A minibinder for a Corynebacterium DHH family phosphoesterase

Target, the DHH family phosphoesterase: MGADIQQINHNLFDAYSLDDMRLIGQVLAALRTEQSTHKSTRSNANIVIACVHHWMIEGHSRDAVESIADYVRGLYGVDLAVVLKEYSPETWTISLRSDSWDVVAVARKCGGGGHVHAAGMTLHGTEQEIIGSIMAAVAAAAETAKL

Starting binder, 83 residues: DEERERRAALAIRVFIERFLRLFRELRQAEDDGDRERRRELFREFLEELPERLAEARDYVDPEDLDFLVQMYLYVQEEEARLQ

Folding the sequences together gives this model.
């Protein structure tokens, strides 16, 4: 029990300050889960959204903020991980991650790109507008995506 | 004091690392098709962490304690949703 905690101290978090760890924890504590029906399979898909607001980013390392996408992707039961990062007010750098979905298809509908399992885009607007745009792109990509 | 702050920092870091480790191990159990391991991982986390949260209350400031509690509740909700 105690030995396991000591071993954790040698993990990837040794490079992050306490404040960076607080940022990661706060974002993970506020995760949202959305559901989307995959039209061609008629199965539901779990979409997890992590939101990193501009006021949360100030004074933090960019590496800590960027690492959140990998943590969310690794969560159990996630078909699509969406990480919204507001590096400037109402300007969002968005990371998409999935092991099972073609996320670059989603990103392309928003003017972005990347790889089949890791893609991104930049969108402008309020958090609600951005989430709405992403969910619309997911729905559109699901209609045209092969199984 | 500075020692209390150091204890708080360590407690916060350990909790977050434990949370992320849970989900990495859950992911591995899913990849292995091991439903019994998944149940065990949730149970271990949810049984272990309440005492750690109670102990942290003594030296972690309220804002930090709040997000640690929310992380715990997130796991509780995920277990219910996925079971």
């Amino acid at each position: 029990m105690g030995a396991d905690i000591q071993q954790i101290n040698h993990n990837l978090f040794d490079a992050y300050s306490l404040d960076d760890m607080r940022l990661i924890g706060q974002v993970l504590a506020a995760l949202r889960t959305e559901q989307s029906t995959h039209k061609s399979t008629r199965s539901n898909a779990n979409i997890v959204i992590a939101c990193v607001h501009h006021w949360m980013i100030e004074g933090h390392s960019r590496d800590a903020v960027e690492s959140i996408a990998d943590y969310v992707r690794g969560l159990y039961g996630v078909d699509l991980a969406v990480v919204l990062k507001e590096y400037s007010p109402e300007t969002w750098t968005i990371s998409l991650r999935s092991d099972s979905w073609d996320v670059v298809a989603v990103a392309r509908k928003c003017g972005g790109g990347g790889h089949v399992h890791a893609a991104g885009m930049t969108l402008h607007g309020t958090e609600q507008e951005i989430i709405g745009s992403i969910m619309a792109a997911v729905a559109a990509a699901a209609e045209t995506a092969k199984l | 004091d500075e020692e209390r702050e150091r204890r708080a920092a360590l407690a916060i870091r350990v909790f977050i690392e434990r949370f992320l480790r849970l989900f990495r191990e859950l992911r591995q159990a899913e990849d292995d098709g091991d439903r019994e391991r998944r149940r065990e991982l949730f149970r271990e986390f949810l049984e272990e962490l309440p005492e750690r949260l109670a102990e942290a209350r003594d030296y972690v400031d309220p804002e930090d304690l709040d997000f640690l509690v929310q992380m715990y509740l997130y796991v509780q909700e995920e277990e219910a949703r996925l079971q």

The site is a largely helical surface of the target. Binder helix 1 crosses a hydrophobic stretch formed by target F13, L18, M21 and L28 and reaches the loop bearing target L75 and Y76, where binder R38 joins in from helix 2. Binder helix 3 lies against target R22, G25, Q26 and A29. Salt bridges link binder D64 to target R22 and binder R27 to target D99.

The structures and binding outcomes here are predictions, with no affinity measurements behind them. Each variant edits the working design, the best binder so far, and is compared with it.

Variant 1. F23M/E30D/E78K is predicted to stabilize the complex and becomes the working design. On binder helix 1, M23 keeps the phenylalanine's contacts with target L75 and Y76, and the shorter D30 still hydrogen-bonds to that tyrosine. On helix 3, where E78 only grazes target T33, K78 hydrogen-bonds to the backbone of target G77. Binder F19 gains contact with target L75, although some packing is lost elsewhere. A better fit around the target loop may explain the gain, but no edit is isolated.

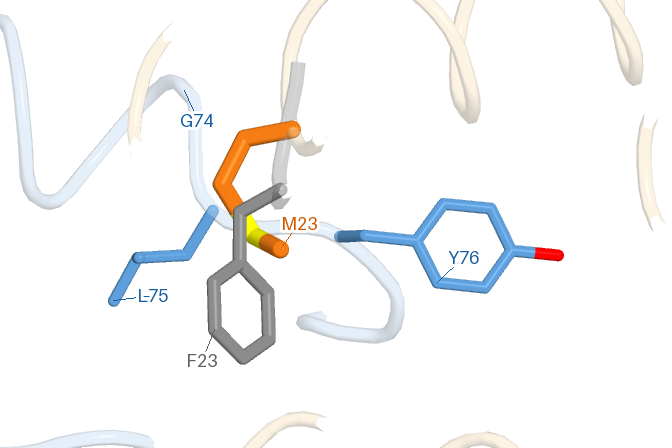
F23M beside target G74, L75 and Y76, with the old side chain gray, the new one orange and target residues blue. These views use one predicted model apiece and draw its polar contacts as dashes; a bond that most other predictions lack is treated as absent in the text.

Variant 2. E17R/F67N/Q76A scores above the working design and is carried forward. Binder R17 stays against target F13 and adds a salt bridge to target D14, plausibly a better match than one acid near another. On helix 3, the smaller N67 preserves the contacts with target G25 and A29, so an aromatic ring seems unnecessary there. Binder position 76 has no lasting contact in either form.

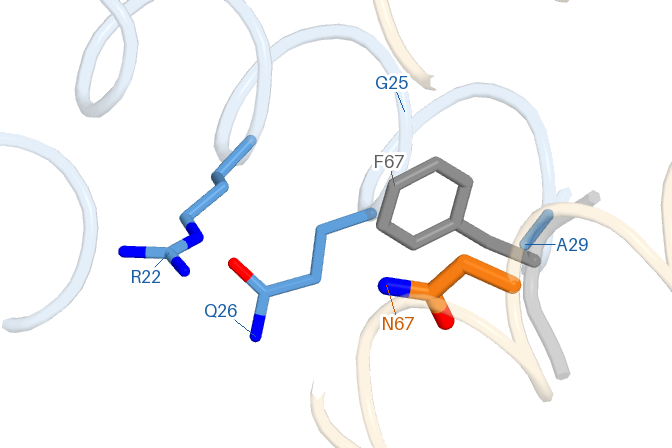
F67N with target R22, G25, Q26 and A29.

Variant 3. R13N/R17M/M71F scores far below the working design. The binder cannot be placed reliably, leaving only the old contacts as evidence. Binder R13 hydrogen-bonds to the backbone of target F13, D14 and Y16, which asparagine is probably too short to reach, and M17 cannot keep the salt bridge to target D14. F71 also brings a rigid ring to where methionine meets target L28.

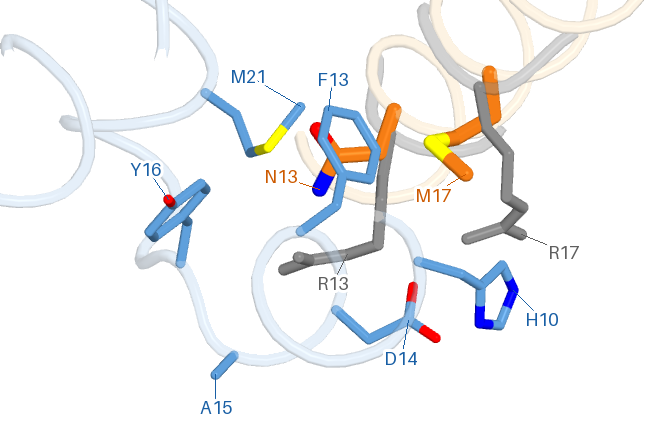
R13N and R17M overlaid on the earlier pose, with target H10, F13, D14, A15, Y16 and M21.

Variant 4. F19Y/F42L is predicted to destabilize the complex greatly. Binder Y19 still touches target L28 and L75, but its hydroxyl may be poorly satisfied between two leucines. On helix 2, L42 gives up the phenylalanine's contact with target Y76. Binder R13 also loses its bonds to the backbone of target F13 and D14, so the disturbance extends beyond the edited positions.

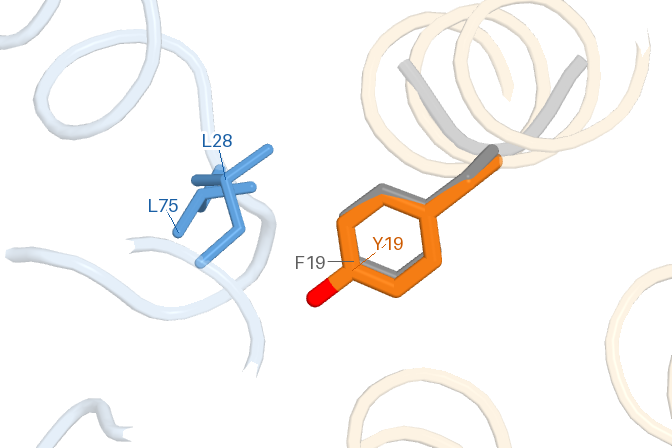
F19Y with target L28 and L75.

Variant 5. With I12R/M23Q, the binder scores far below the working design, and its placement is uncertain. Binder I12 lightly brushes target L18, M21 and R22, while M23 rests on target L75 and Y76. Arginine could be repelled by target R22, and glutamine would bring a polar amide to a hydrophobic contact. Either could account for the loss.

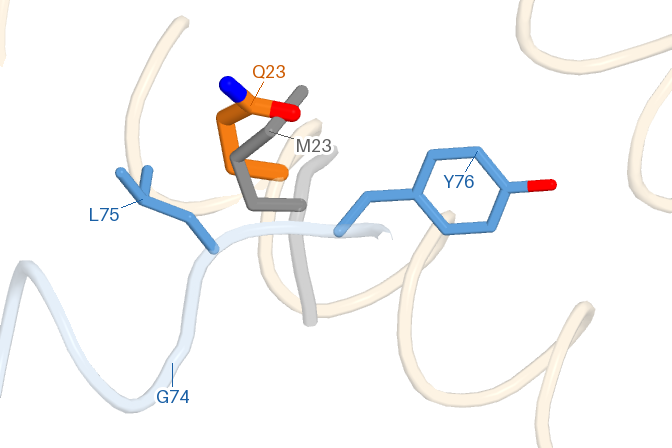
M23Q overlaid on the earlier pose, beside target G74, L75 and Y76.

Variant 6. I16V/K78Y is predicted to destabilize the complex severely, and no dependable arrangement emerges. Binder I16 sits against target F13 and M21, where valine, one carbon smaller, may leave a gap. K78 has only slight contact with target Y76 in the working design, so the contacts say little about the cost of tyrosine there.

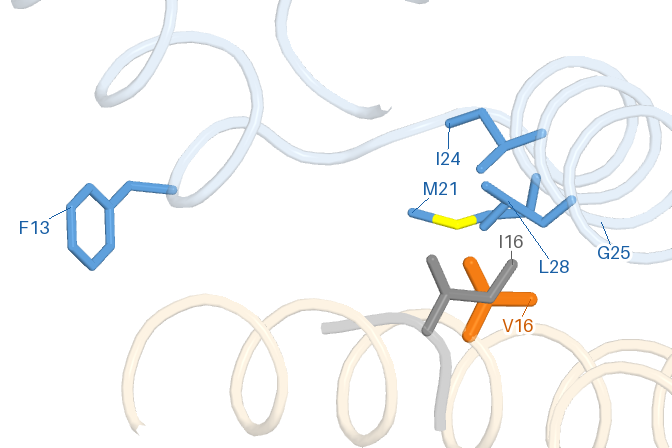
I16V among target F13, M21, I24, G25 and L28.

Variant 7. L26Y/D64T scores far below the working design and yields no trustworthy model of the complex. Threonine cannot replace the salt bridge between binder D64, on helix 3, and target R22. On helix 1, L26 already meets target Y76, and a larger aromatic side chain may crowd it.

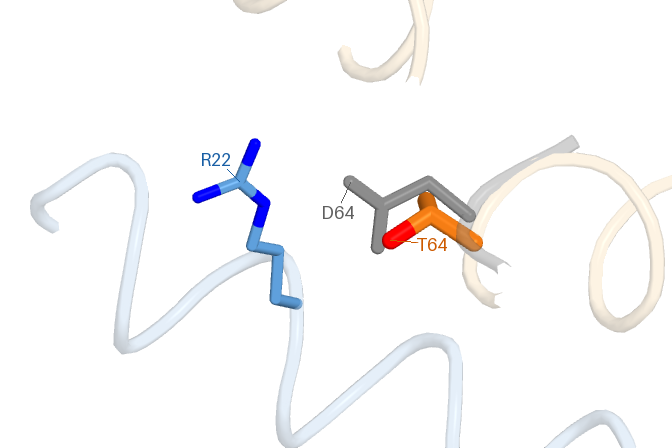
D64T overlaid on the earlier pose, with target R22.

Variant 8. I12L/L82A is predicted to stabilize the complex, and both edits are kept. Where I12 only skims the surface, binder L12 settles against target M21 and R22. The two side chains are the same size, which suggests that the position of the branch matters. Binder position 82 remains marginal to target Y76. Elsewhere, binder E5 gains contact with target L18, and R13 loses its bond to the backbone of target D14.

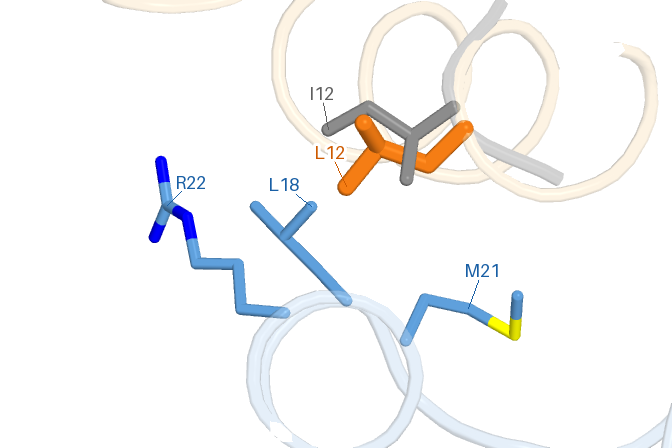
I12L with target L18, M21 and R22.

Variant 9. R13Q/F42M/E63Q scores far below the working design. Binder Q13 still lies against target F13 and M21 but lacks arginine's hydrogen bonds to the backbone of target F13 and Y16. Binder M42 keeps contact with target Y76, and Q63 loses only a faint touch on target Q26. The missing bonds are the likeliest cause, since arginine's long, donor-rich side chain suits backbone carbonyls, though the other edits may contribute.

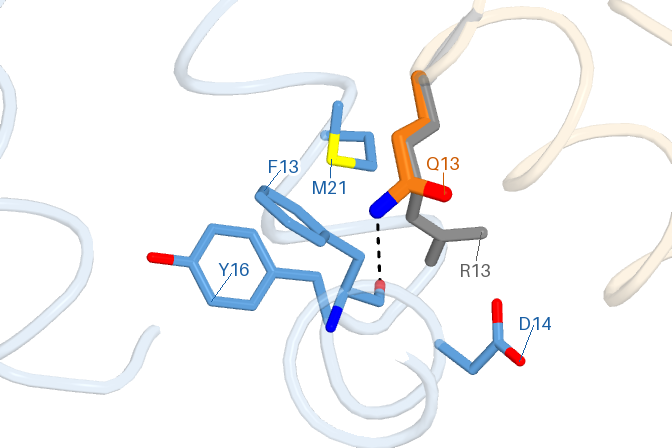
R13Q with target F13, D14, Y16 and M21.

Variant 10. I16V/E63F is predicted to destabilize the complex by a wide margin. Binder I16 contacts target M21 and I24, whereas V16 holds no steady contact, and F63 finds no partner either. The binder shifts, and its E5, L12 and R13 lose packing on target L18, R22 and F13, respectively. Together with variant 6, this suggests that position 16 needs isoleucine's reach, although neither variant tests valine alone.

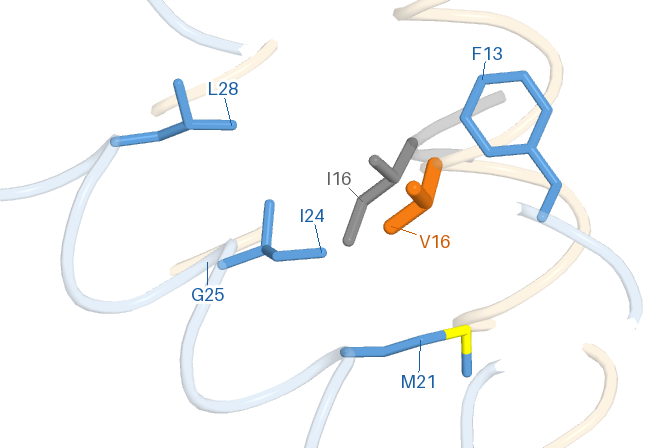
I16V with target F13, M21, I24, G25 and L28.

Variant 11. L12E/L26Q/R38Y scores far below the working design, with no reliable binding mode. Polar side chains replace the binder leucines that cover target M21 and R22 (L12) and target Y76 (L26), probably weakening both hydrophobic contacts. Binder R38, which hydrogen-bonds to the same tyrosine, is removed too. Any attraction between E12 and target R22 appears insufficient to compensate.

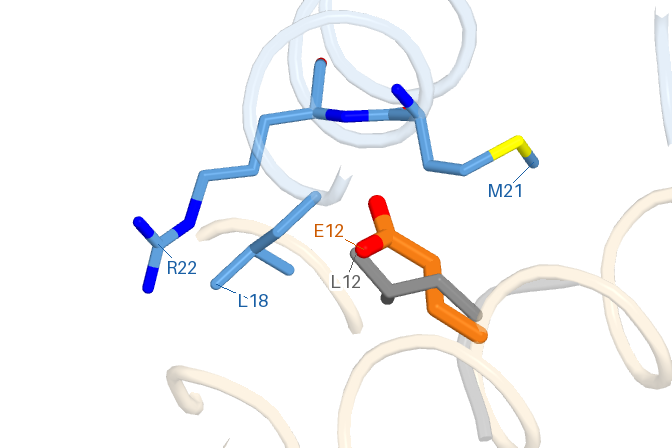
L12E overlaid on the earlier pose, near target L18, M21 and R22.

Variant 12. For E5Q/L12S, the prediction is a strongly destabilized complex of uncertain geometry. Early in helix 1, binder E5 leans on target L18, and L12 on target M21 and R22. Glutamine roughly preserves glutamate's shape, while serine removes most of leucine's nonpolar surface, making L12S the more plausible cause.

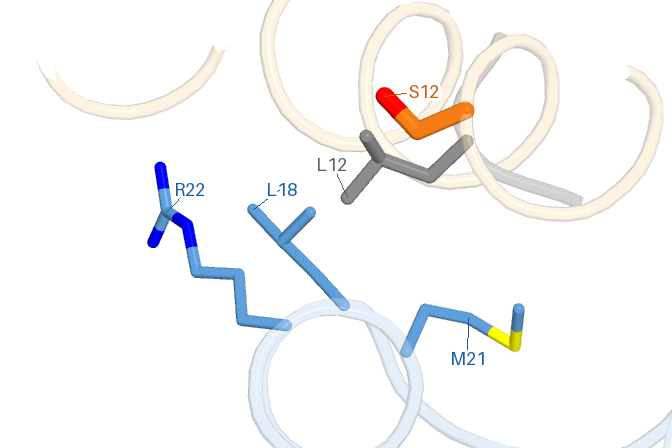
L12S overlaid on the earlier pose, near target L18, M21 and R22.

Variant 13. A9L/Q70K scores above the working design and replaces it. Binder A9 reaches only target L18, while L9 also reaches target M21, plausibly covering more of this hydrophobic patch. On helix 3, K70 retains glutamine's contact with target A29. Binder L20 gains contact with target F13, and R27 bonds to the backbone of target L75, although binder R13 loses its hold on target Y16 and M21.

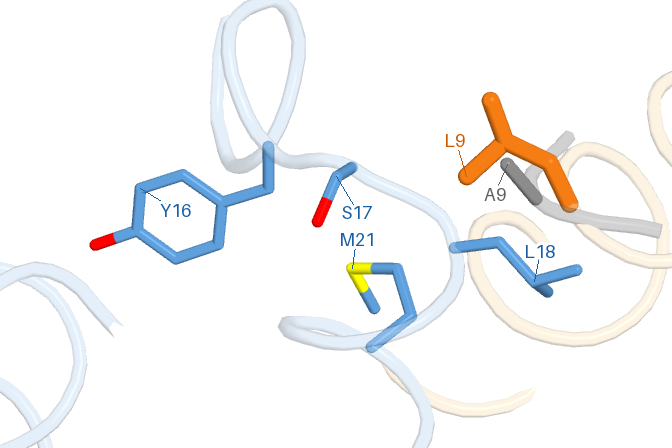
A9L with target Y16, S17, L18 and M21.

Variant 14. A8M/D30P/N67V is predicted to destabilize the complex sharply, leaving the binder's position unresolved. Proline probably distorts helix 1 where D30 meets target Y76. Methionine adds bulk where binder A8 touches target L18, and branched valine may fit poorly where N67 lies along target G25, Q26 and A29. These effects cannot be separated.

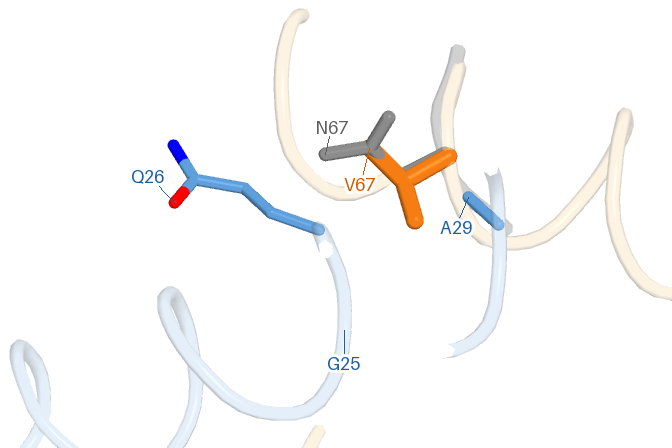
N67V overlaid on the earlier pose, with target G25, Q26 and A29.

Variant 15. Q28E/Y74M scores far below the working design, and the model settles on no credible placement. Binder Y74, on helix 3, touches target L31, while Q28, on helix 1, has no persistent partner. The edits remove an aromatic ring and add a negative charge, but the contacts do not explain so large a drop.

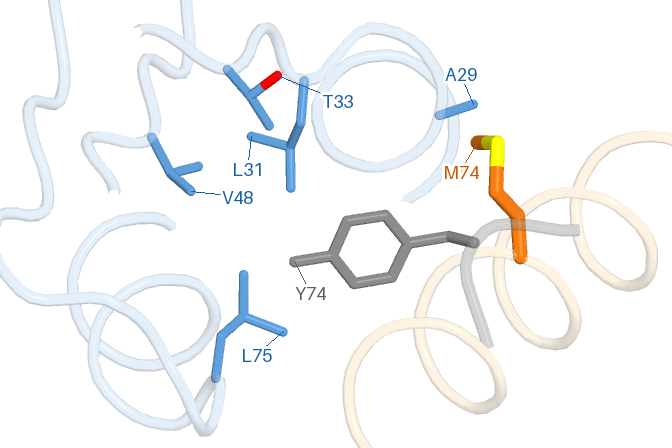
Y74M with target A29, L31, T33, V48 and L75.

Variant 16. L10A/R21V/D58E scores about level with the working design and is not adopted. None of the original binder residues makes steady contact with the target, and among the replacements only V21 grazes it, at target N9. These peripheral positions appear to tolerate change without offering a gain.

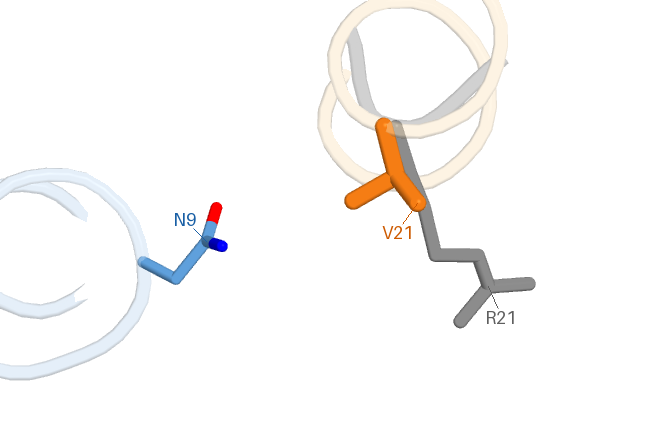
R21V near target N9.

Variant 17. A8I/R13Q/N67R is predicted to destabilize the complex heavily, with no reliable structure to inspect. Binder R13, which rests on target F13, is again shortened, as in variant 9. The other edits enlarge binder A8, beside target L18, and N67, against target G25, Q26 and A29. Crowding at either position could add to the cost of losing the arginine.

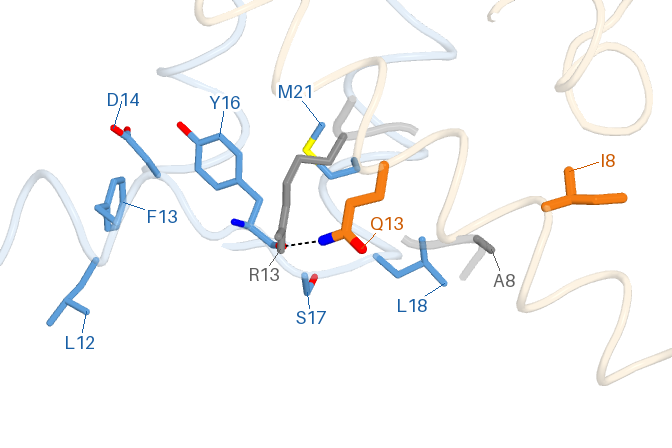
R13Q and A8I with target L12, F13, D14, Y16, S17, L18 and M21.

Variant 18. Q28E/R38M scores far below the working design, and its docking is uncertain. Methionine cannot reproduce the hydrogen bond from binder R38 to target Y76. Q28E is shared with variant 15, which casts suspicion on it despite the absence of a steady contact. An acid there might disturb neighboring binder R27, but that is conjecture.

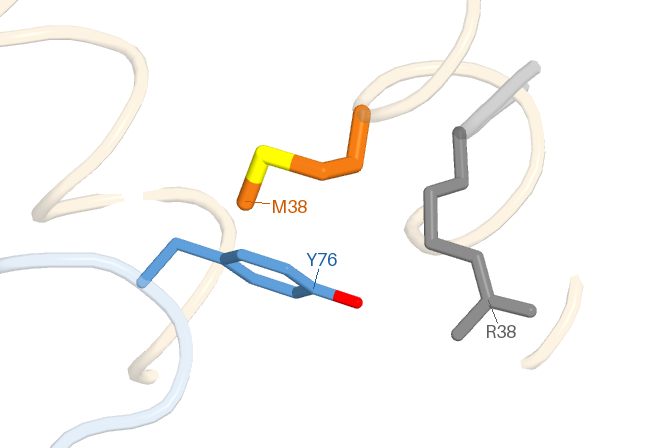
R38M overlaid on the earlier pose, with target Y76.

Variant 19. L46E/M71L/Y74M is predicted to stabilize the complex and is carried forward. Binder L71 keeps methionine's contacts with target L28 and A29, M74 only brushes target L28 and L31, and position 46 stays off the interface. Around target Y76, binder R27 gains packing and K78 a backbone hydrogen bond, while R38 and F42 lose packing. These exchanges do not single out a cause. Y74M is tolerated in this combination, which points further toward Q28E in variant 15.

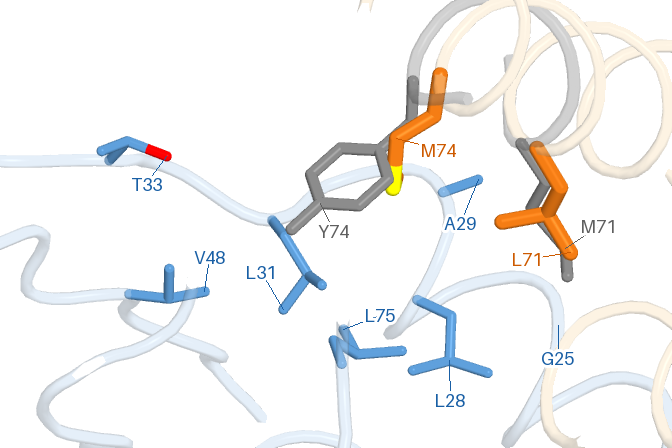
M71L and Y74M with target G25, L28, A29, L31, T33, V48 and L75.

The best design overall is variant 19, which also carries the edits of variants 1, 2, 8 and 13. It scores far above the starting binder, and its interface is predicted with confidence.

Final binder: DEERERRALLALRVFIRRFLRLMRELRQADDDGDRERRRELFREFEEELPERLAEARDYVDPEDLDNLVKLYLMVAEKEARAQ

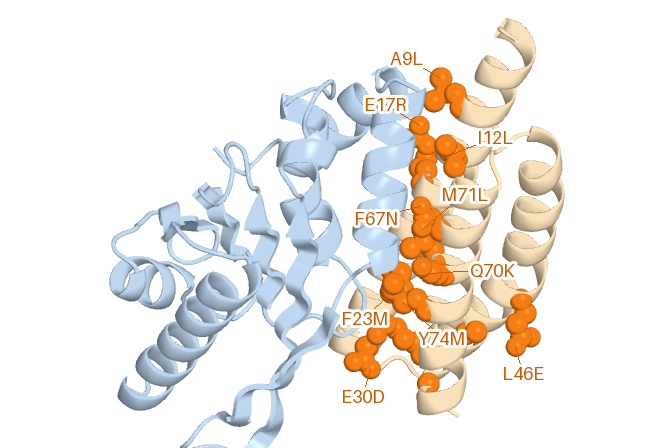
The final complex, with the target pale blue, the binder pale orange and side chains that differ from the start as orange spheres.

The predictions favor a continuous hydrophobic face on binder helix 1. L9, L12 and I16 cover the patch around target F13, L18 and M21, while F19, L20, M23 and L26 extend that face to target Y71, L75 and Y76. Shape appears to matter, with leucine preferred at positions 9 and 12 and isoleucine at 16. On helix 3, a compact N67 and an aliphatic L71 suit the surface formed by target G25, L28 and A29.

Around this core, the predictions favor long basic side chains that reach the target backbone: binder R13 near target D14, R27 at target L75 and V78, and K78 at target Y76. Complementary charges complete the interface, pairing binder R17 with target D14, R27 with target D99, and D61 and D64 with target R22.

The predictions disfavor polar or charged residues at binder positions 12, 23 and 26, valine at 16, shorter replacements for R13 and glutamate at 28. On thinner evidence, they also disfavor tyrosine at 19 or 26, proline at 30, valine or arginine at 67, and the loss of R38 or D64. Every variant combines edits, so each preference is an inference, best supported at positions 12, 13 and 16, where repeated outcomes and modelled contacts agree.